# Reshaping an antibody against a RelE/StbE toxin

A proline in a surface loop marks this binding site, cradled by aromatic side chains from both chains of the starting antibody Fv. It belongs to the target, a RelE/StbE family mRNA interferase toxin from a type II toxin-antitoxin system of the Terrabacteria group.

Target sequence: MPSYRSFVFTDTFLDSYTSRDFSAADRARFKRALRLLDEDERHPSLRLHQLQGPLAGVWSVSASDVLRITFERLDGGRKLLGVCSRHYDR

Starting antibody: VH: QVQLVESGGGVVQPGRSLRLSCAASGFRLKFNFVHWVRQTTGKGLEWVAIIRPVTDRKYYADSVKGRLTISRDNSKNTLYLQMNSLRVEDTALYYCARLFLGEDYTEGAFDIWGQGTMVTVSS VL: DIQMTQSPSTLSASVGDRVTITCRASQSIGSALAWYQQKPGKAPNLLIYKASTLQSGVPSRFSGSGSGTEFTLTISSLQPDDFATYYCQQSGGWYTFGQGTRVEIK

Co-folded model of the target and the binder:
């Protein structure tokens, strides 16, 4: 397992990452996105943004055109990982 | 294949309680943002509540705070709305709806809706 | 809260007509606007998100435009299946919906 410095992993995040909904290629894209997020959340390919309204405080990054990782921020710059998901417009 | 089905509506007197259910199929509630939204002829469509995946934090419209409680049972893939101290203005068709996750500012559109369950509060 | 106002409230039209429905936000919401179609006894169906992006499976006669505070849903050539009520919905803040526009046969 790669060494990450800023993440707090959850059982729900790991369950989503290993879900049958994702191929091995999808998981590789999630892993690359996690590496970039841990190194520099401002990396342009991540398209980092905050959700709005009743979901304010949830952040989203792109792992591909259709793949997303969500997280919330904790004290000290730590990131509580949320879920891996697919954008359903495709 | 992807579906949401609400149940548990009925006719009740003011001050009484009901519990609504929303059964999901074809996707997992624990990985998705599924909301309660209600519809009346007077006020139209009104967002009601969300329980976030992972943290289980709960958020409510001001009109229902303290009276309605959202919950989720991941093993049954079912979302619930416990409705207490019901008022006439809570009369509505109650939907559950799945948030469509877009790329930017679009994370607030709902792509999957159930058929709704009717709640009528009258004396 | 951000208020959404639709106009007109009711619209009578014939098959083949070009139909335009307007939605105005009380403050800027950028492009955070969706359009829904609802038929009697059915749930809303998502037509357009991000103001102008057509949802998968929606006929190309539907289009959306606008940004900021003014938004338009257009049906280029009205079909019998399009007689319904249309709602806009903003997500720039806590979600609110327009009051609806009923499109009925002339």
């Amino acid at each position: 397992m790669p060494s990450y410095r800023s993440f707090v992993f959850t059982d729900t995040f790991l369950d989503s990452y290993t879900s049958r909904d994702f191929s091995a290629a999808d998981r590789a894209r999630f892993k690359r996105a996690l590496r970039l997020l841990d190194e520099d959340e401002r990396h342009p390919s991540l398209r980092l943004h905050q959700l709005q309204g009743p979901l304010a405080g949830v952040w989203s990054v792109s792992a591909s055109d259709v793949l997303r990782i969500t997280f919330e921020r904790l004290d000290g710059g730590r990131k509580l990982l949320g879920v891996c998901s697919r954008h359903y417009d495709r | 294949q992807v579906q949401l089905v609400e149940s548990g509506g009925g006719v009740v007197q003011p001050g009484r309680s009901l519990r609504l259910s929303c059964a999901a199929s074809g996707f997992r509630l624990k990985f998705n943002f599924v909301h309660w939204v209600r519809q009346t002829t007077g006020k139209g469509l009104e967002w009601v509540a969300i329980i976030r995946p992972v943290t289980d934090r709960k958020y409510y419209a001001d009109s229902v705070k303290g009276r309605l409680t959202i919950s989720r049972d991941n093993s049954k893939n079912t979302l619930y709305l416990q409705m207490n101290s019901l008022r006439v203005e809570d009369t509505a068709l109650y939907y559950c709806a799945r948030l469509f996750l877009g790329e930017d500012y679009t994370e607030g559109a709902f792509d999957i809706w159930g058929q709704g369950t009717m709640v009528t509060v009258s004396s | 809260d951000i208020q959404m106002t639709q106009s007109p409230s009711t619209l009578s039209a014939s098959v083949g007509d070009r139909v335009t429905i307007t939605c105005r936000a009380s403050q800027s919401i950028g492009s955070a606007l969706a359009w829904y179609q609802q038929k009697p006894g059915k749930a809303p169906n998502l037509l357009i998100y991000k103001a102008s992006t057509l949802q998968s499976g929606v006929p190309s006669r539907f289009s959306g435009s606008g940004s900021g505070t003014e938004f338009t849903l257009t049906i280029s050539s009205l079909q019998p299946d399009d007689f319904a009520t249309y709602y806009c919905q903003q997500s720039g803040g806590w979600y609110t919906f327009g009051q609806g526009t009923r499109v009925e046969i002339k």

Every structure and binding effect here is computed, not measured. Numbering is sequential along each chain. Antibody residues carry VH or VL, and all others are the target's. Each round modifies the parent sequence, the best design so far.

## Round 1

VH Leu99 grazes Leu55, and VH Glu103 forms salt bridges with Arg47 and Arg68. What does VH L99V + E103R do?

It is predicted to improve binding greatly and becomes the parent sequence. VH Val99 packs against Leu55, while VH Arg103 pairs with Asp65 and Asp89 and hydrogen-bonds through its backbone to Ser62. VH Leu101 gains contacts too, suggesting that the whole loop sits better, though neither substitution is tested alone.

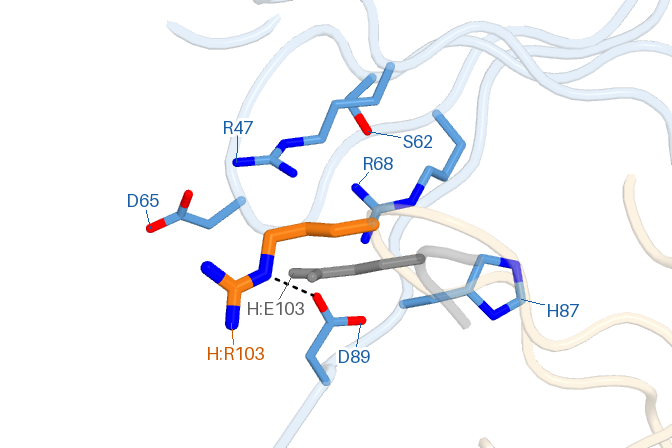
VH E103R near Arg47, Asp65, Arg68 and Asp89, with the old side chain gray, the new one orange and target residues blue. Dashes in these pictures mark polar contacts in a single prediction; the discussion ignores those that don't recur across predictions.

## Round 2

VH Phe31 rests against Thr12, Asp15, Ser16 and Val83, while VH Gly108 has no stable contact. How does VH F31Y + G108E fare?

The pair is expected to hurt badly and is dropped. VH Tyr31 hydrogen-bonds to the backbone of Asp15 and Ser16, and VH Glu108 to that of Gln52. Neighbouring residues lose packing against Leu51, Leu55 and Asp65, which may outweigh those bonds.

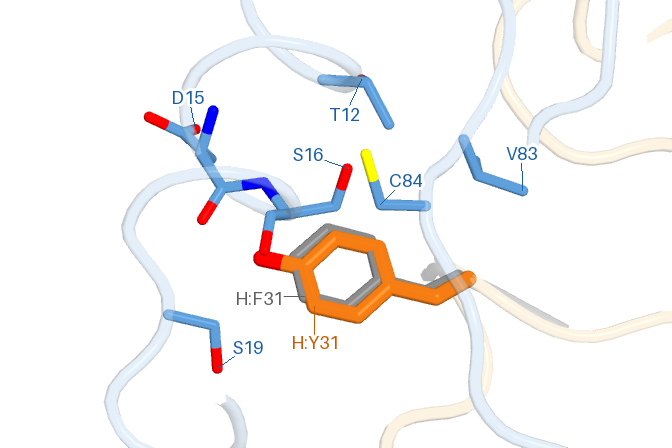
VH F31Y beside Thr12, Asp15, Ser16 and Val83.

## Round 3

VH Phe31 covers the same patch, and VL Gly92 skims Gln52. What about VH F31Y + VL G92K?

This is predicted to impair binding, so the parent sequence stays. VH Tyr31 keeps the packing and bonds to the Asp15 backbone, while VL Lys92 makes only glancing contact. Tyrosine features in both setbacks, so burying its hydroxyl may cost more than hydrogen bonding repays.

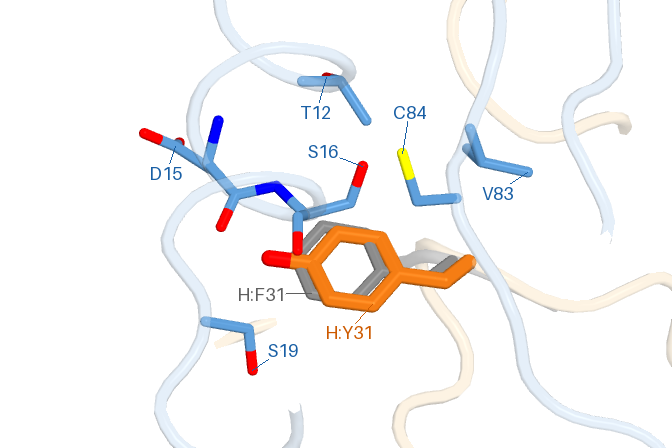
VH F31Y with Asp15, Ser16 and Val83.

## Round 4

VH Ile50 brushes target Pro54 and Leu55, and VL Tyr95 lies against that proline. What follows from VH I50L + VL Y95H?

These substitutions are predicted to impair binding severely and are discarded. Both new side chains contact the proline, but VH Arg52 loses its hydrogen bond there and its packing against Leu55. The changed shapes probably disturb how the target loop is held.

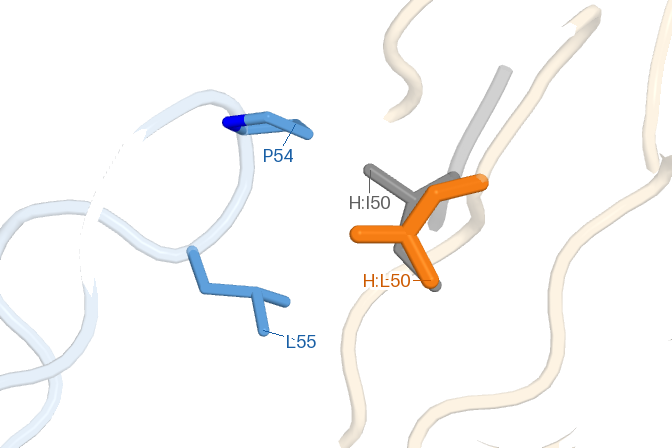
VH I50L beside target Pro54 and Leu55.

## Round 5

VH Pro53 touches Val83. VH Leu101 packs against Leu51 and His87, its backbone bonding to Arg68 and His87. How does VH P53F + L101Y compare?

It is expected to hurt greatly and is not kept. VH Phe53 reaches Gly82, while VH Tyr101 moves onto Leu55 and loses the Arg68 bond. The antibody shifts on the target, suggesting that at least one ring is too bulky.

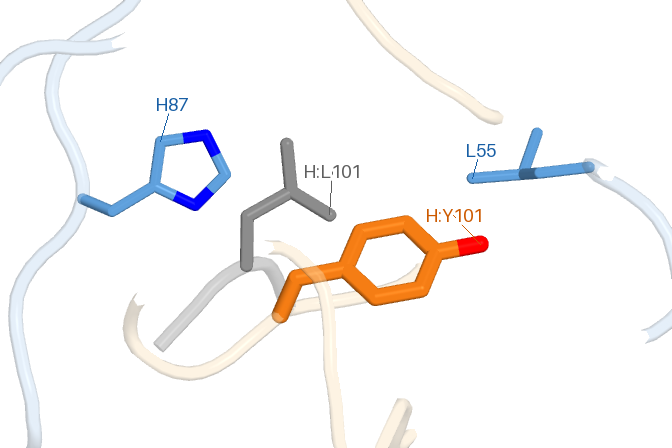
VH L101Y near Leu55 and His87, with the old binder laid onto the new pose.

## Round 6

VH Val54 sits against Thr10, Thr12 and Gly82, and the VH Tyr105 backbone bonds to His49. What happens with VH V54P + Y105E?

The pair is expected to help and is carried forward. VH Pro54 keeps the valine's contacts, VH Glu105 packs against His49, and VH Phe33 reaches Thr70, although VH Arg103 loses its Asp89 bridge. Proline may stiffen its loop in a suitable shape.

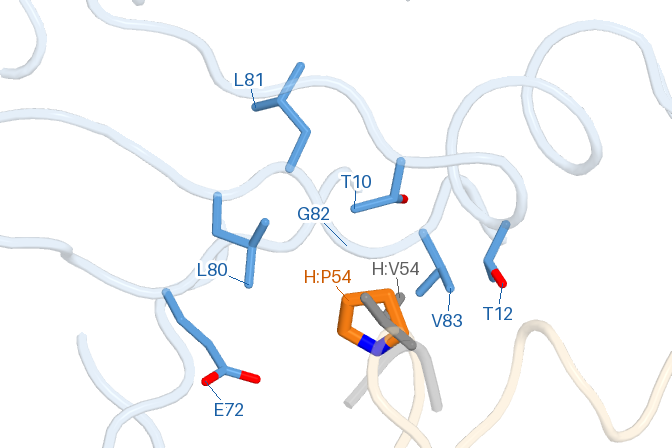
VH V54P beside Thr10, Thr12 and Gly82.

## Round 7

VH Pro54 covers Thr10, Thr12 and Gly82, VH Gly102 bonds to Arg68, VH Arg103 meets Arg47 and Asp65, and VL Gly93 grazes target Gly53 and Pro54. What does VH P54S + G102W + R103W + VL G93H do?

The set is predicted to impair binding severely and is dropped. The antibody cannot be placed reliably, so its contacts are unknown. Two adjacent tryptophans could plausibly crowd the interface.

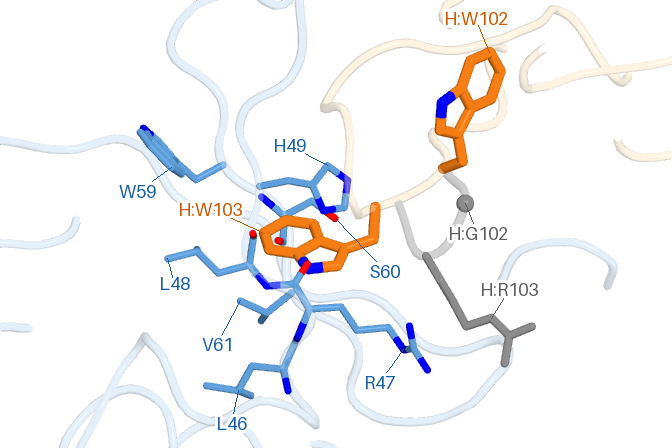
VH G102W + R103W near Arg47, His49 and Ser60, with the variant laid onto the earlier pose.

## Round 8

VH Glu105 contacts His49, and VL Trp94 covers target Gly53 and Pro54. What comes of VH E105T + VL W94N?

Predicted binding is essentially unchanged, and the parent sequence stays. VL Asn94 gives up most of the packing, but VH Thr105 bonds through its backbone to His49, and VH Thr106 engages His49 and Gln52. Gains and losses may cancel.

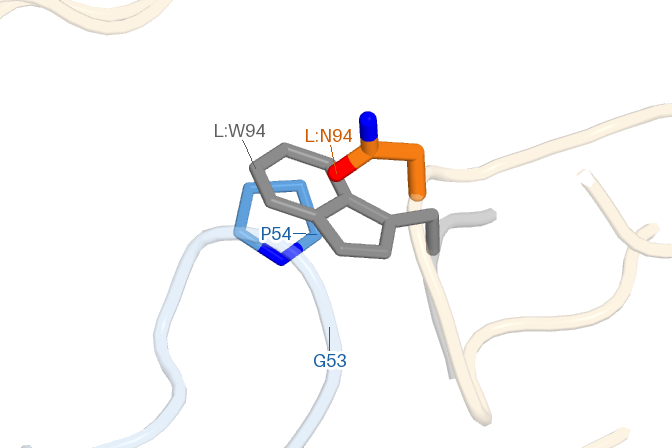
VL W94N beside target Gly53 and Pro54.

## Round 9

VH Gly108 and VL Ala32 lack stable contacts, VL Gly92 skims Gln52, and VL Trp94 covers target Gly53 and Pro54. How does VH G108E + VL A32S + G92K + W94Y fare?

It is predicted to improve binding and becomes the parent sequence. VH Glu108 packs against Leu51 and Gln52, and it, VL Ser32 and VH Glu105 all hydrogen-bond to Gln52. VL Tyr94 keeps the proline contact. This polar network may explain the gain. VH G108E and VL G92K each lost earlier alongside VH F31Y, so a losing combination need not condemn every member.

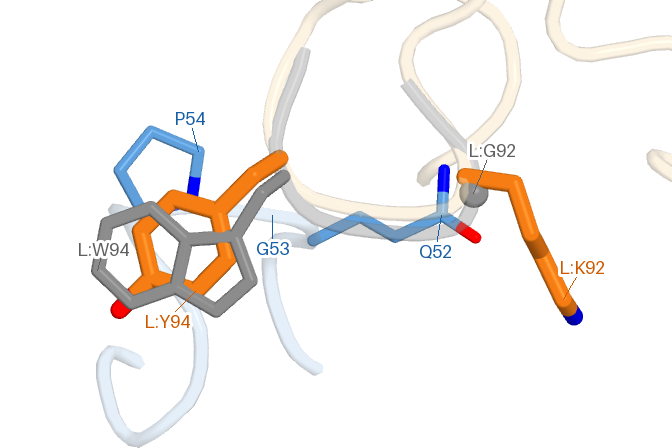
VL G92K + W94Y near target Gln52, Gly53 and Pro54.

## Round 10

VH Arg57 pairs with Glu72, and VH Leu101 contacts Leu51, Arg68 and His87. What is the effect of VH R57W + L101Q?

The pair is expected to hurt and is set aside. VH Trp57 finds no partner. VH Gln101 adds hydrogen bonds to Ser60 and His87 but loses its backbone bond to Arg68. The lost bridge, or a polar group beside Leu51, could be responsible.

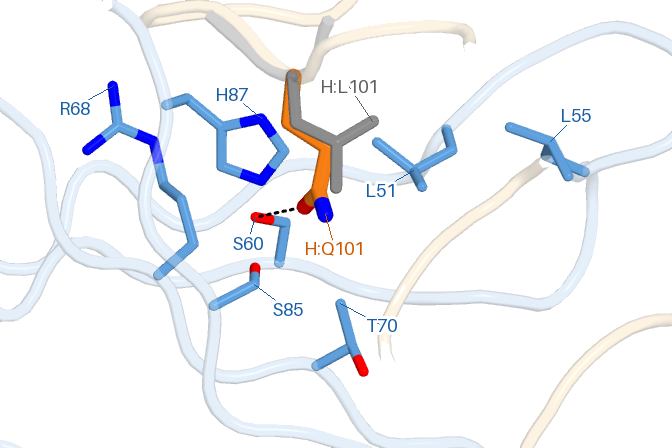
VH L101Q among Leu51, Ser60, Arg68 and His87.

## Round 11

VH Lys30 touches Thr12 and pairs with Asp15, both also contacted by VH Phe31. VL Thr53 has no stable contact, and VL Tyr94 meets target Pro54. What about VH K30G + F31L + VL T53S + Y94F?

This set is predicted to impair binding and is dropped. VL Phe94 retains the proline contact, but the Asp15 bridge disappears and VH Leu31 reaches only Ser16 and Val83. A looser hold on the target helix is the likely cause.

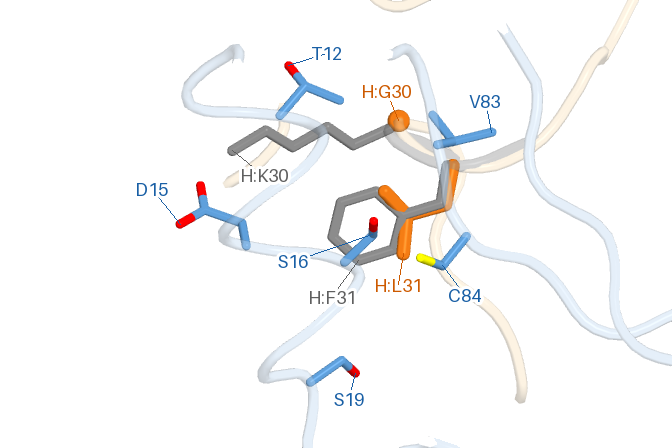
VH K30G + F31L beside Thr12, Asp15 and Ser16.

## Round 12

VH Lys30 meets Thr12 and Asp15, while VH Thr55 brushes Glu72 and Leu80. How does VH K30V + T55H compare?

It is expected to hurt, leaving the parent sequence in place. VH His55 packs against Leu80, but uncharged VH Val30 cannot pair with Asp15. The result again suggests that this salt bridge matters.

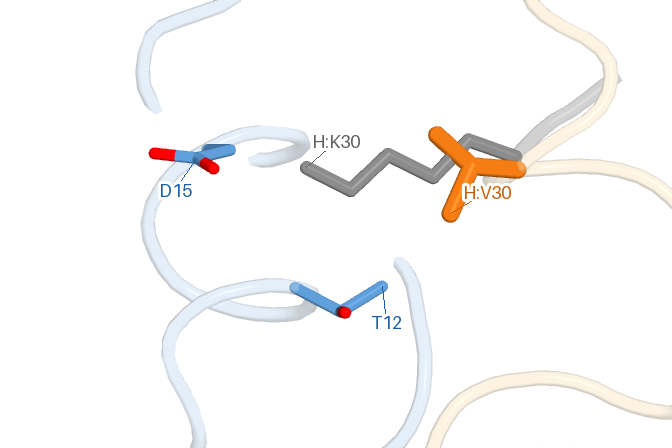
VH K30V near Thr12 and Asp15.

## Round 13

VH Phe33 contacts Leu55 and Thr70, and VH Pro54 covers Thr10, Thr12 and Gly82. VH Thr106 grazes Gln52, to which VH Glu108 hydrogen-bonds. What does VH F33E + P54Y + T106N + E108Q do?

Together they are predicted to impair binding greatly and are discarded. VH Tyr54 bonds to Glu72, but VH Glu33 loses Thr70 and the Gln52 network frays. Placing a charge against hydrophobic Leu55 probably adds to the cost.

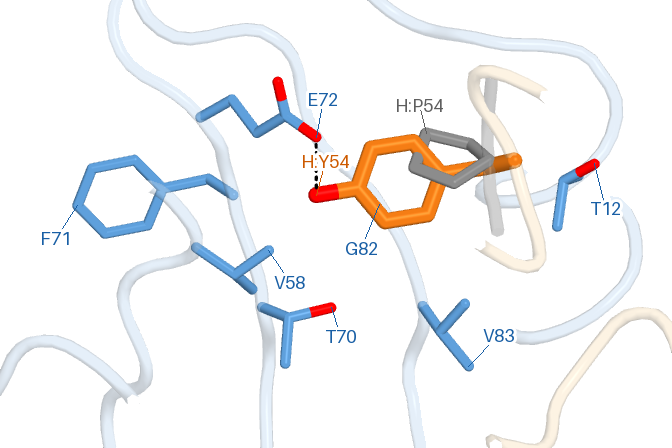
VH P54Y among Thr12, Glu72 and Gly82.

## Round 14

VH Phe31 and VH Pro54 cover the surface around Thr12, VH Asp104 skims His49, and VL Tyr49 lacks a stable contact. What follows from VH F31I + P54A + D104L + VL Y49F?

The combination is expected to hurt badly and is not kept. VH Ile31 retains only Val83, VH Ala54 loses Thr10, and the other new side chains gain nothing. The smaller residues likely leave the helix poorly covered.

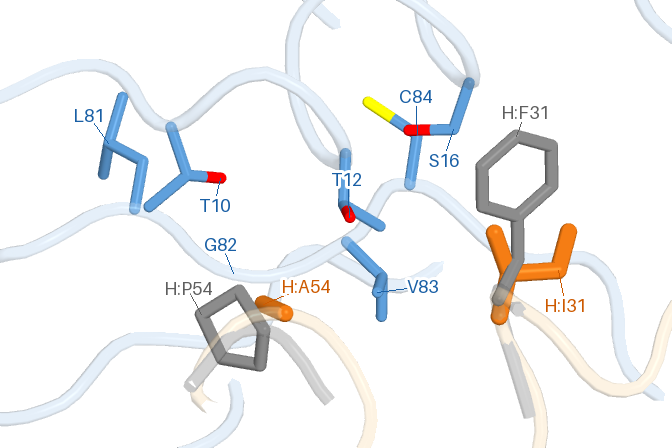
VH F31I + P54A near Thr10, Thr12, Gly82 and Val83.

## Round 15

VH Pro54 meets Thr10, Thr12 and Gly82, and VH Glu108 holds Leu51 and Gln52. VL Tyr49 has no partner, and VL Gly93 brushes target Gly53 and Pro54. How does VH P54T + E108D + VL Y49V + G93P fare?

It is predicted to impair binding sharply and is dropped. VH Thr54 and VL Pro93 gain hydrogen bonds to the target backbone, but the shorter VH Asp108 makes none to Gln52, and VH Glu105 and VL Ser32 lose theirs. That loss may dominate.

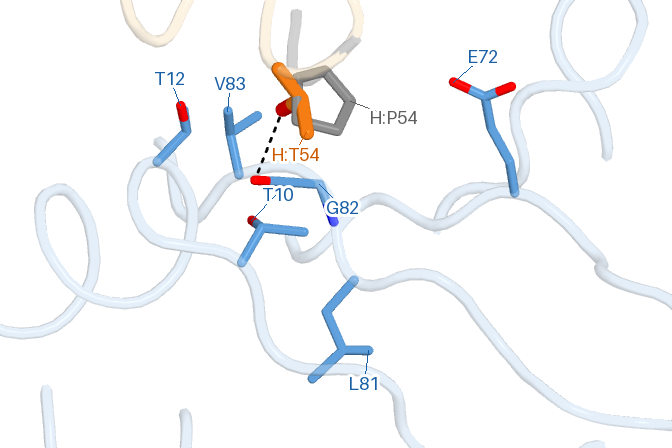
VH P54T beside Thr10, Thr12 and Gly82.

## Round 16

VH Phe31 spans Thr12, Asp15, Ser16 and Val83, while VL Leu54 makes no lasting contact. What happens with VH F31L + VL L54Y?

The pair is expected to hurt, so the parent sequence stands. VH Leu31 loses Thr12 and Asp15. Since VL Tyr54 also stays clear of the target, the missing aromatic ring is the likelier cause.

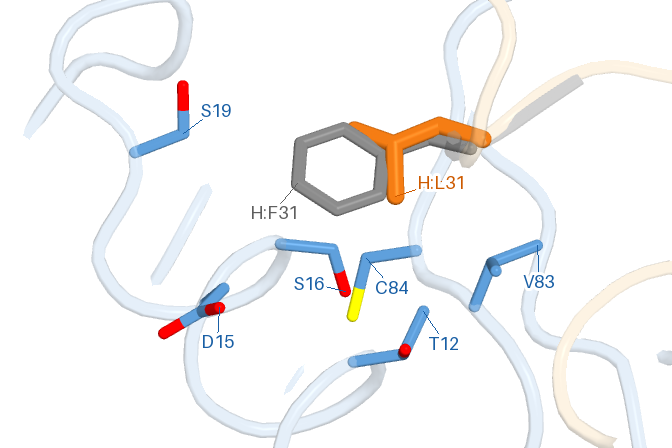
VH F31L beside Thr12, Asp15, Ser16 and Val83.

## Round 17

VH Asp104 skims His49, and VL Tyr49 has no steady partner. What comes of VH D104G + VL Y49K?

These substitutions are predicted to improve binding and are kept. VH Gly104 bonds through its backbone to His49, and VL Lys49 forms a salt bridge with Asp89. Backbone freedom and complementary charge may both contribute, despite the loss of the VH Arg57 bridge to Glu72 and the VH Glu105 bond to Gln52.

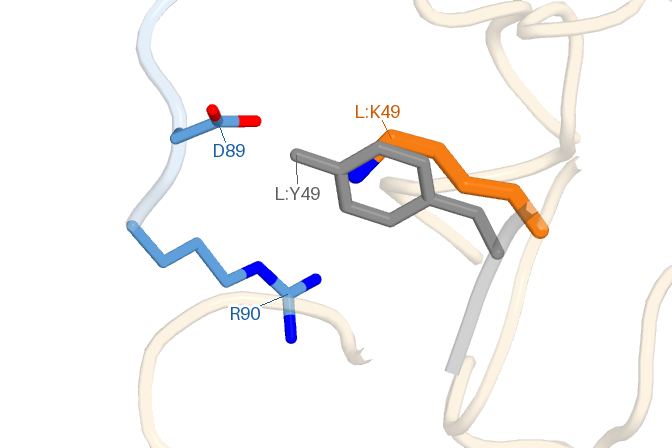
VL Y49K near Asp89 and Arg90.

## Round 18

VL Ser91 shares a backbone hydrogen bond with Gly53, and VL Tyr95 lies against target Pro54. What does VL S91D + Y95H do?

It is expected to hurt and is dropped. The VL Asp91 backbone bonds to Gln52 instead. VL His95 still touches the proline, but VH His35 no longer does. As in round 4, a smaller, more polar ring may support this pocket less well.

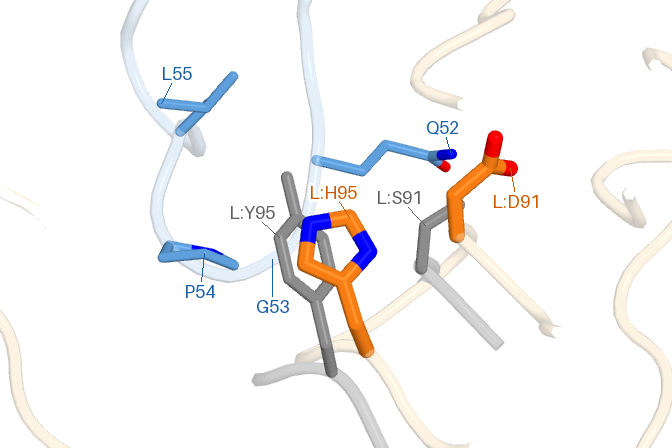
VL S91D + Y95H near target Gln52, Gly53 and Pro54.

## The resulting design

The best design comes from round 17 and is predicted to bind far better than the start, with a confidently modelled interface. It carries VH V54P + L99V + E103R + D104G + Y105E + G108E and VL A32S + Y49K + G92K + W94Y.

Final antibody: VH: QVQLVESGGGVVQPGRSLRLSCAASGFRLKFNFVHWVRQTTGKGLEWVAIIRPPTDRKYYADSVKGRLTISRDNSKNTLYLQMNSLRVEDTALYYCARVFLGRGETEEAFDIWGQGTMVTVSS VL: DIQMTQSPSTLSASVGDRVTITCRASQSIGSSLAWYQQKPGKAPNLLIKKASTLQSGVPSRFSGSGSGTEFTLTISSLQPDDFATYYCQQSKGYYTFGQGTRVEIK

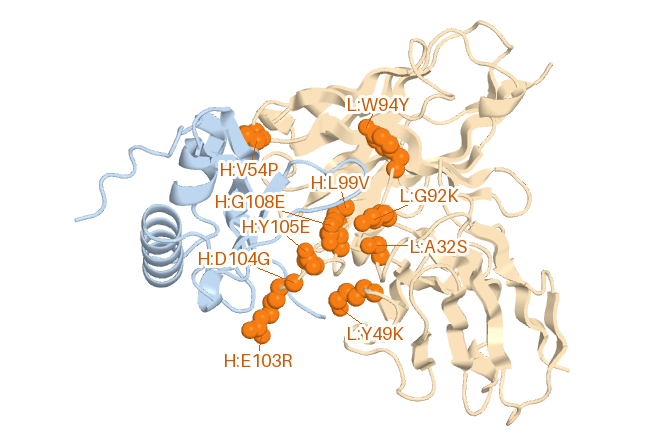
The final complex, with the target pale blue, the binder pale orange and side chains that differ from the start as orange spheres.

## What this target wants

Substitutions always came in groups, so individual preferences are inferences. Around target Pro54 and Leu55, the predictions favor an aromatic cradle of VH Phe33, VH Trp47 and VL Tyr95, with VH Arg52 holding the loop's backbone and Glu72. VL position 94 appears more tolerant. Near Thr12, they favor phenylalanine at VH 31, compact proline at VH 54 and lysine at VH 30 opposite Asp15.

Elsewhere they favor leucine at VH 101 against Leu51, glycine at VH 104 beside His49, and positive charges at VH 103 and VL 49 facing Asp65 and Asp89. Gln52 is best served by glutamate at VH 108 together with serine at VL 32.

The predictions argue against bulky rings at VH 101 to 103, replacing VH Lys30 or VH Phe31, histidine at VL 95, and adding hydrogen bonds at the expense of existing packing.